The binder covered a surface of a DUF5666 domain-containing protein built mostly of β-strands, where exposed backbone groups offered hydrogen bonds beside a patch of leucine and valine side chains.

Target sequence: MASAPKAFYRAALPTALTAVYTVPAAGQAVITNIVATNSATTSASVTVRLGGVPLLANVGIAPHGVLTLDVRQVLNAGDKIEVQGNAAQALTHISGVEVS

Starting minibinder, 86 residues: SNRRFRLPKGGQAPPTVEVESDSGDIRTAIFYRDLDGDLRASILSENSAEVVSVDPDAEIDEIVLEDSDGNTWTVLDASALPEDEQ

Computed backbone of the complex, before any changes:
Amino acid sequence: MASAPKAFYRAALPTALTAVYTVPAAGQAVITNIVATNSATTSASVTVRLGGVPLLANVGIAPHGVLTLDVRQVLNAGDKIEVQGNAAQALTHISGVEVS
Amino acid sequence: SNRRFRLPKGGQAPPTVEVESDSGDIRTAIFYRDLDGDLRASILSENSAEVVSVDPDAEIDEIVLEDSDGNTWTVLDASALPEDEQ
């Protein structure tokens, strides 16, 4: 059994709900940190679903704002991380540990 | 007193606080505003969460969250939540 730090997502959020990571068979993941930065002049939206269940549902970030969140959310084999934003395309980091 | 829960507009870490169920279970809740301005809370469990609405008219020390199973959750230390200034 091994564990390693992992950046599960590091990009602008897509405008359609998109699966960006699936936990490998016989593995687990732990999400520990989410940061989203809105560099646009309009409000940004952040949606994050873990294993099909919303963790954050359409969270608003003001122009030039930053969302920071520390969590410890376990994902089991086959669970997905799904993300969605809006036209502001907030730059988003989802970090944690992959256990295999 | 008129002590309303107030979230800072954008660019802030959402407040995270402990909430207690009517059966004594304790969890963390993340409070935030959605893009439409509605007040929400995510009640965290070990490997899941549930997003619920927060009554914007509730006084800060009277906030009660209701999950989809009908359990109620109250904030253990309401002074940890931001509030309106008089």

Every structure and binding outcome here came from computation, not experiment. Target residues are labelled as such below, and all others belong to the binder.

In the starting model, the binder's second strand lay along the target. I30 rested against target L69, Y32 against target V59 and D34 against target N58, while Y32, R33 and the adjoining loop residue L35 hydrogen-bonded to the target backbone. The loop carrying Q12 and P14 met target V66 and L67, and the third and fourth strands reached target L55 and A57. Each trial changed the best design so far, called the reference, and was compared with it.

## Trial 1: A49W

A49W compromised predicted affinity. A49, on the fourth strand, had only grazed target V53, P54 and L55. The tryptophan variant could not be placed reliably, so it is only an inference that this arrangement did not accommodate the large ring. Alanine stayed.

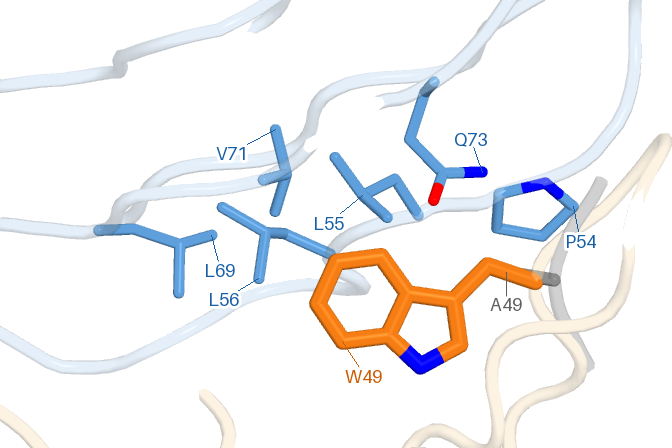
A49W laid onto the earlier pose near target P54, L55 and Q73, with the old side chain gray, the new one orange and target residues blue. Here and below, any dashes link polar atoms that lie close in one sampled model; the text goes by what most predictions agree on, which may be fewer bonds.

## Trial 2: E46Q

After E46Q, the binder showed about the same predicted affinity as the reference. The loop glutamate had brushed target Q73 and V74, and glutamine was similarly loose against these and target R72. The negative charge seemed to contribute little, and the change was not kept.

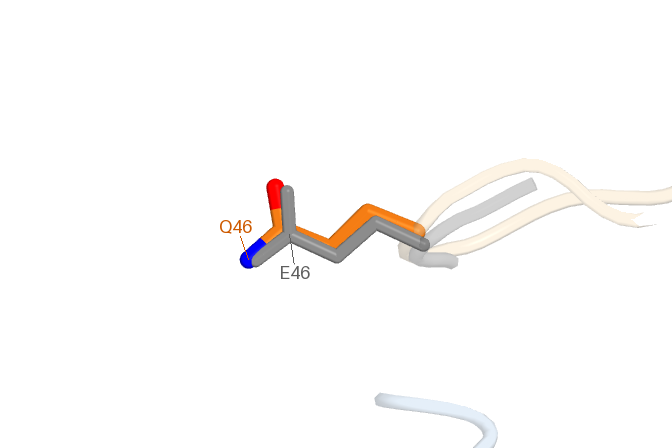
E46Q, with no target residue near enough to draw.

## Trial 3: D34L

The D34L variant was predicted to bind worse and was dropped. D34 had lain against target N58, a polar neighbour that may suit aspartate better than a hydrophobic leucine. No dependable model of the new complex was available to check this.

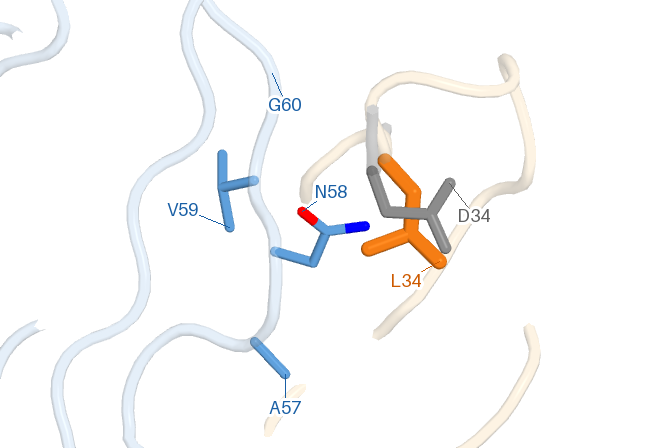
D34L beside target A57, N58, V59 and G60.

## Trial 4: S45A

Set against the reference, S45A was judged equivalent in modelled binding and was not adopted. S45, on the third strand, had only skimmed target Q73. Its hydroxyl appeared dispensable, although the variant's placement was uncertain.

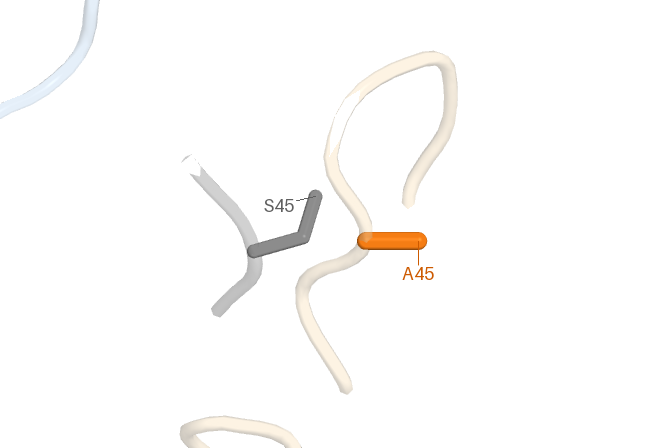
S45A, with no target residue within drawing range.

## Trial 5: Y32W and S48G

Under Y32W and S48G, predicted binding was worse. Y32 had hydrogen-bonded to the backbone of target A57 and leaned on target V59, whereas S48 scarcely met target V53 and Q73. The new contacts were unresolved. Tryptophan may have fitted poorly, or glycine may have loosened the fourth strand.

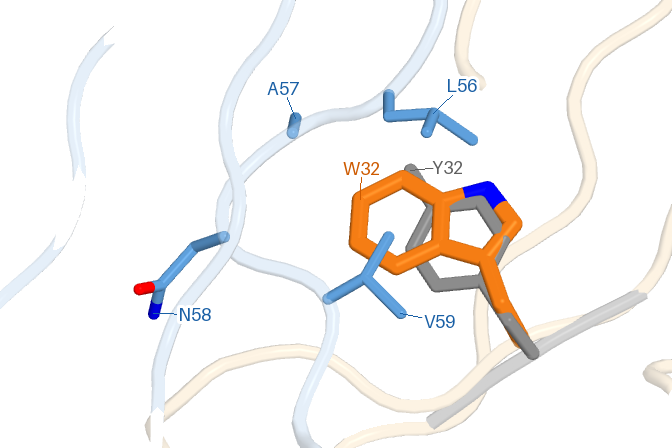
Y32W laid onto the earlier pose near target L56, A57 and V59.

## Trial 6: R33D and L44P

R33D with L44P rendered the binder less potent in predicted binding. R33 had paired backbone to backbone with target G60, and L44 had rested on target L55. No trustworthy pose emerged. Proline lacks a backbone NH and could have disrupted the third strand, but the charge reversal at 33 may also have mattered.

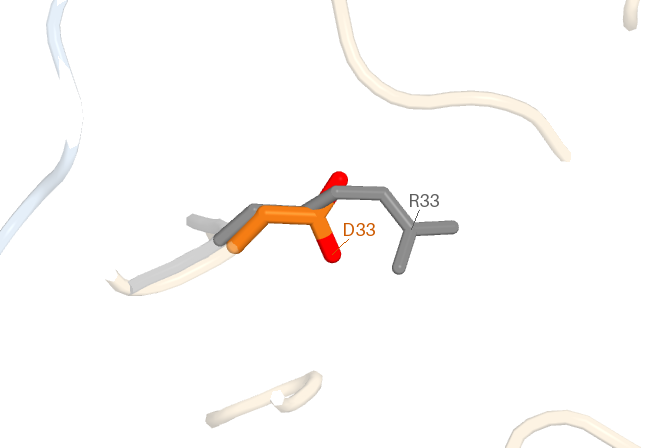
R33D laid onto the earlier pose, with no target residue close enough to show.

## Trial 7: Y32I and L35I

Predicted affinity for Y32I with L35I was compromised. Besides removing the tyrosine that met target A57 and V59, this replaced a leucine that sat against target S43 and S45 and bonded through its backbone to target N58. Isoleucine branches nearer the backbone and may have reproduced neither fit, though its contacts could not be established.

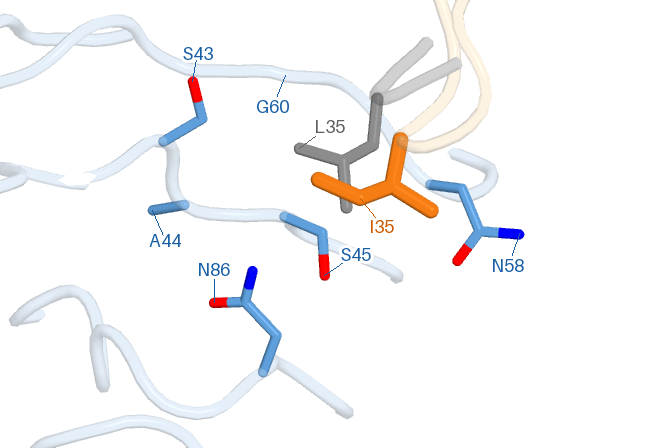
L35I near target S43, S45 and N58.

## Trial 8: I30F

After I30F, the binder lost predicted affinity relative to the reference. I30 had made a hydrophobic contact with target L69. Phenylalanine is also hydrophobic, so its size or flat shape was the likelier problem, but the variant had no reliable pose to confirm that.

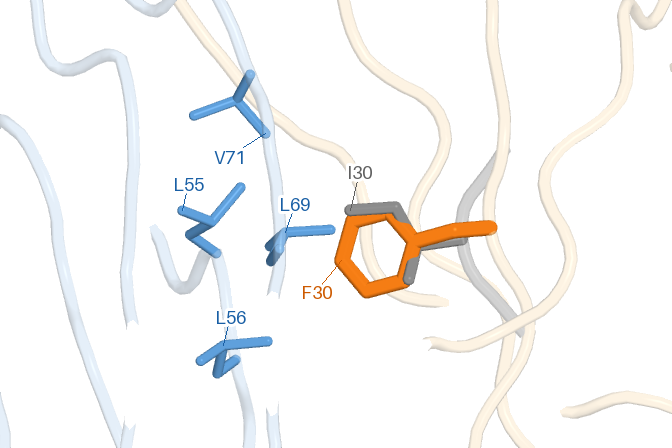
I30F among target L55, L56, L69 and V71.

## Trial 9: G11W and Q12R

The variant with G11W and Q12R was dropped, being expected to bind worse. G11 had lightly touched target V66, and Q12 had shared a backbone hydrogen bond with it. Either larger side chain might have displaced the loop, whose new position remained uncertain.

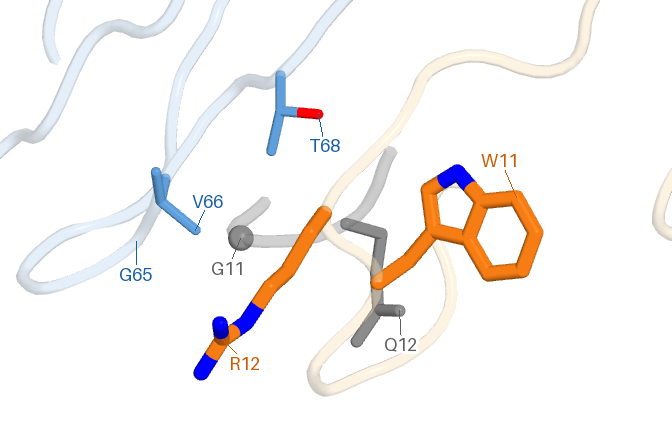
G11W and Q12R beside target G65, V66 and T68.

## Trial 10: E46D

Compared with the reference, E46D was judged equivalent in predicted binding, and glutamate stayed. The shorter acid could not be located with confidence, but E46 had made only glancing contact with target Q73 and V74. As with E46Q, a modest side-chain change seemed to matter little.

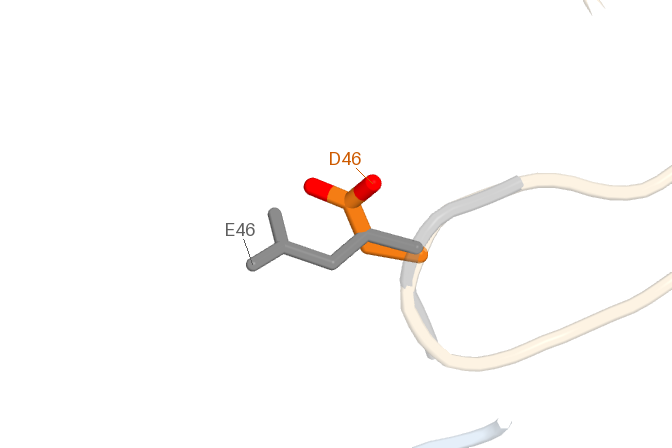
E46D, with no target residue near enough to appear.

## Trial 11: Y32A and I60V

Under Y32A and I60V, modelled binding was worse, and the complex was poorly defined. Alanine removed the ring and hydroxyl that had faced target V59 and A57, while loop residue I60 had no steady target contact. Losing tyrosine was the more plausible cause, though the changes were not separated.

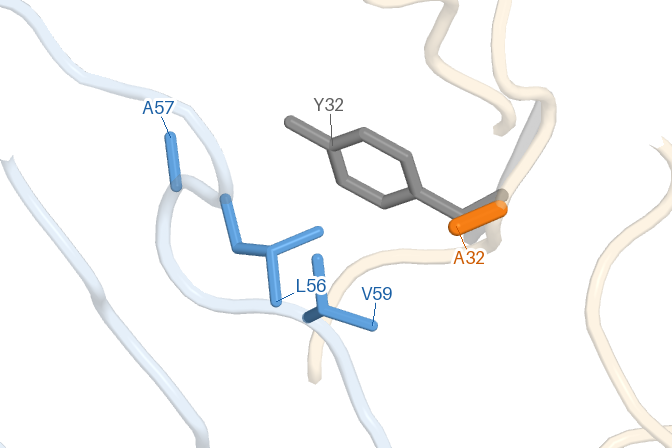
Y32A near target L56, A57 and V59.

## Trial 12: S42T

S42T made the binder more potent in predicted binding and gave a new reference. S42, on the third strand, had hydrogen-bonded to the backbone of target L55. Threonine kept that bond and also nestled against the leucine. Its extra methyl group probably supplied hydrophobic contact while the hydroxyl went on doing the same job.

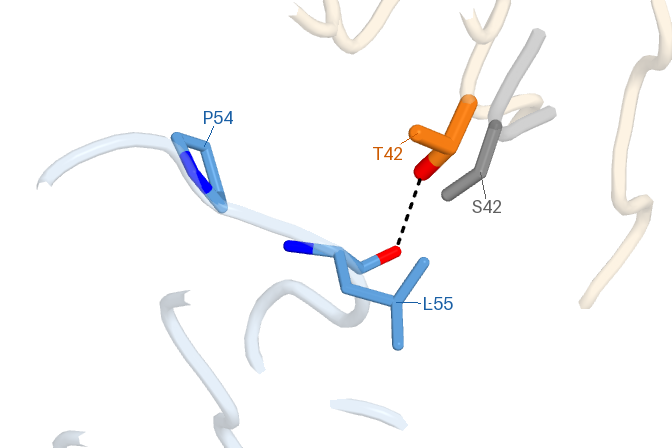
S42T beside target P54 and L55.

## Trial 13: T42S and I60V

For T42S with I60V, computed affinity was compromised, so T42 stayed. Returning to serine removed the methyl group next to target L55. That fitted the previous trial, although the new pose was uncertain and a contribution from I60V, away from the interface, could not be excluded.

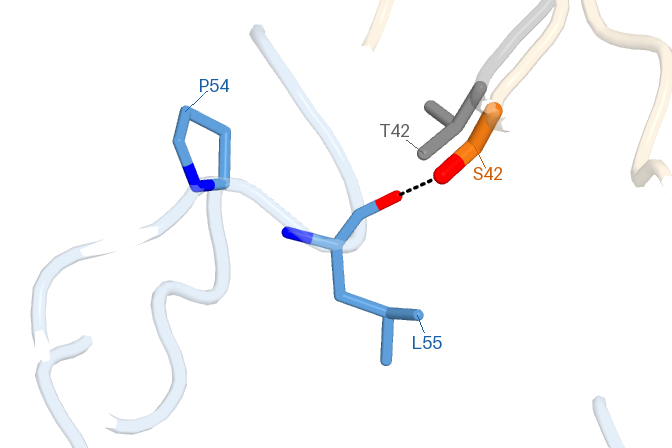
T42S beside target P54 and L55.

## Trial 14: A49W

After A49W, now made alongside T42, the binder showed a large loss in predicted affinity. Alanine had still only brushed target V53 and P54, and the tryptophan variant again could not be placed reliably. The contacts did not explain the size of the loss.

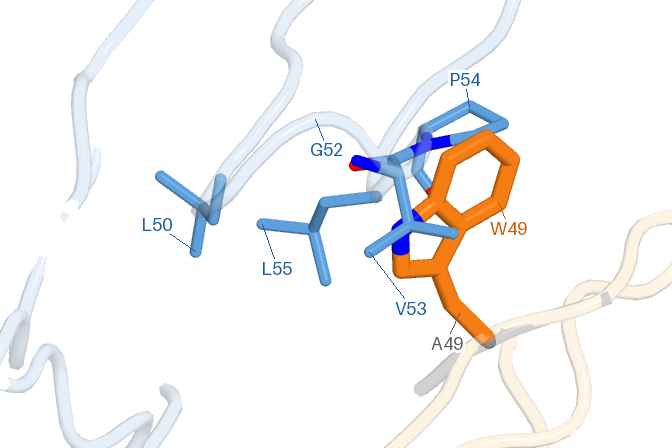
A49W laid onto the earlier pose near target L50, V53, P54 and L55.

## Trial 15: G11Q and A13S

The variant with G11Q and A13S was predicted to bind better and became the reference, retaining T42. G11 had by now formed a backbone hydrogen bond with target V66, and glutamine instead lay against that valine. A13 had hardly reached target T68, whereas serine hydrogen-bonded to it. The added contact surface, the small polar partner for threonine, or both could have produced the gain.

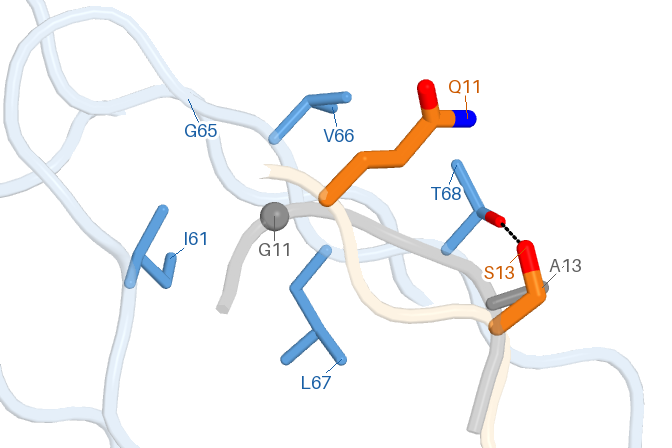
G11Q and A13S near target V66, L67 and T68.

## Trial 16: S13L and Y32F

Against the reference, S13L with Y32F was judged far worse in predicted binding. Leucine touched target T68 but lost serine's hydrogen bond. Phenylalanine, lacking tyrosine's hydroxyl, stayed on target V59 but lost the bond to target A57 and a contact with target L56. Elsewhere, I30 parted from target L55 and A49 from target V53. Hydrophobic contact apparently could not replace the polar bonds, though neither change could be blamed alone.

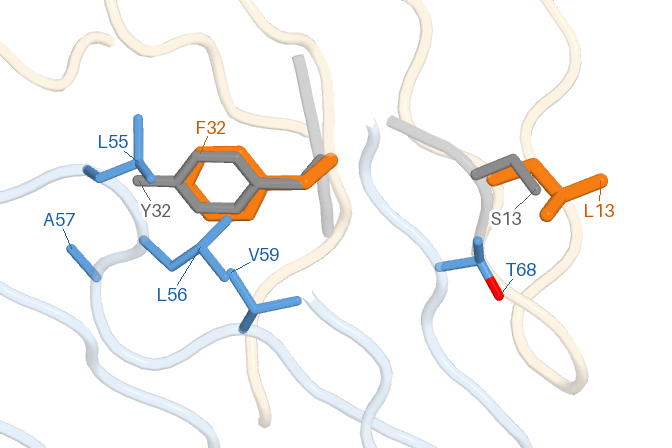
S13L and Y32F with target L56, A57, V59 and T68.

## Trial 17: Q12N and P14L

Under Q12N and P14L, predicted binding was essentially unaffected, and the reference stood. Q12 had hydrogen-bonded to target G60, V66 and T68, but the shorter asparagine bonded only to target T68, with which S13 lost its bond. L14 kept proline's contacts with target L67 and L69 and added a backbone bond to target T68, plausibly through the NH that proline lacks. Gains and losses may have cancelled.

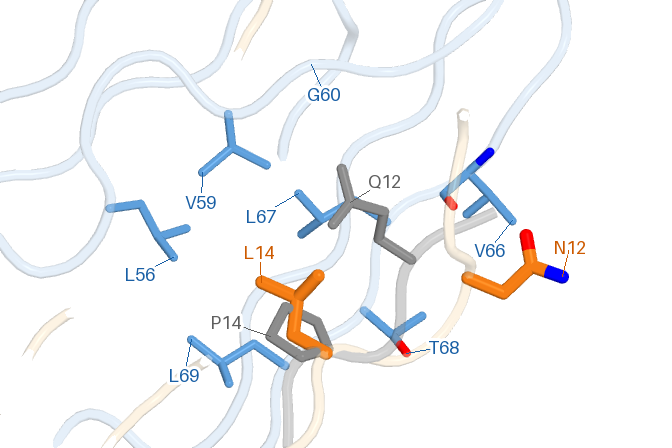
Q12N and P14L near target G60, V66, L67, T68 and L69.

## Trial 18: Q12L

Q12L left the binder less potent in predicted binding. Glutamine's hydrogen bonds to target G60, V66 and T68 gave way to a faint touch on target V66. L44 gained contact with target Q73, while A49 lost target V53. Because even backbone bonds disappeared, the polar side chain had probably helped position the loop.

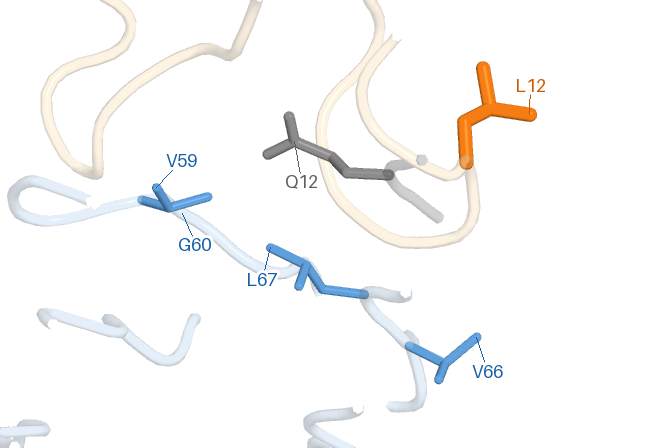
Q12L near target V59, G60, V66 and L67.

## Trial 19: A49W

Predicted affinity for A49W, made this time alongside Q11, S13 and T42, was greatly improved, and the change was kept. In this reference, A49 already rested against target V53 and P54. Tryptophan reached target L50, V53, L55, Q73 and L75, a largely hydrophobic group suited to its broad ring, and hydrogen-bonded to the backbone of target L50 and V53.

The surrounding interface shifted too. The S45 backbone bonded to target Q73, and E46 met target R72 and paired with the backbone of target V74. In exchange, Q12 lost its backbone bond to target T68, and I30 and L44 left target L55.

Only G11Q and A13S distinguished this variant from that of trial 14. Those loop changes may have seated the binder so that tryptophan could fit, although the uncertain earlier poses left the mechanism open.

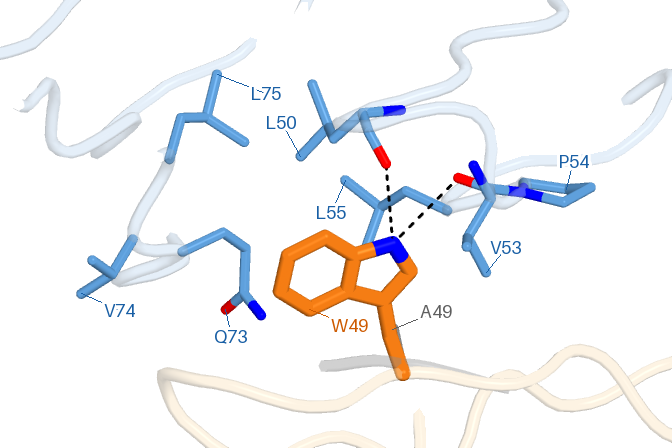
A49W with the old binder laid onto the new pose, near target L50, V53, L55, Q73 and L75.

## The final design and what the target favors

The best design carried G11Q, A13S, S42T and A49W. It was predicted to bind far better than the start, with a confidently modelled interface.

Final sequence: SNRRFRLPKGQQSPPTVEVESDSGDIRTAIFYRDLDGDLRATILSENSWEVVSVDPDAEIDEIVLEDSDGNTWTVLDASALPEDEQ

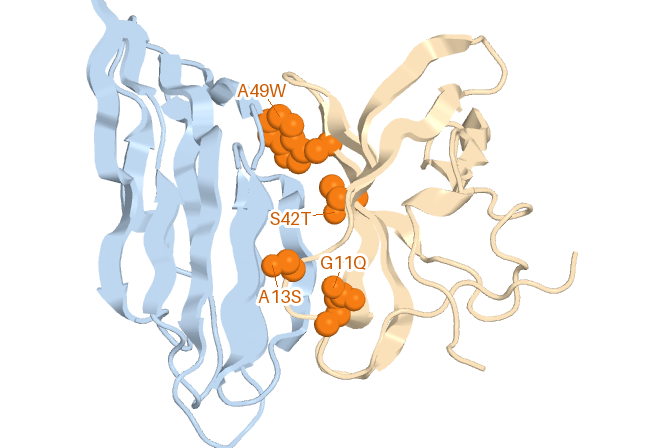
The final complex, with the target pale blue, the binder pale orange and side chains that differ from the start as orange spheres.

The predictions favored a binder that bonded to the target's exposed backbone while covering the hydrophobic side chains beside it. At the centre, that meant isoleucine at 30 against target L69, tyrosine at 32 for target L56, A57 and V59, aspartate at 34 beside target N58, and leucine at 35 over target S43 and S45. Backbone bonds from positions 33, 35, 45 and 46 supported these contacts, with P14 on target L67 and V51 on target P54 and A57.

Threonine at 42 offered both a hydroxyl and a methyl to target L55. The early loop did best with polar Q11, Q12 and S13, although Q11 and S13 were introduced only as a pair and were not among the final model's main contacts, where Q12 lay against target G65. Tryptophan at 49 gave the largest predicted gain, but only with that loop in place.

The predictions argued against leucine at 12 or 34 and phenylalanine at 30. Every variant that replaced Y32 or put proline at 44 also fared worse, though always with a second change. Conservative changes at 45 and 46, tested only on the starting design, made little difference.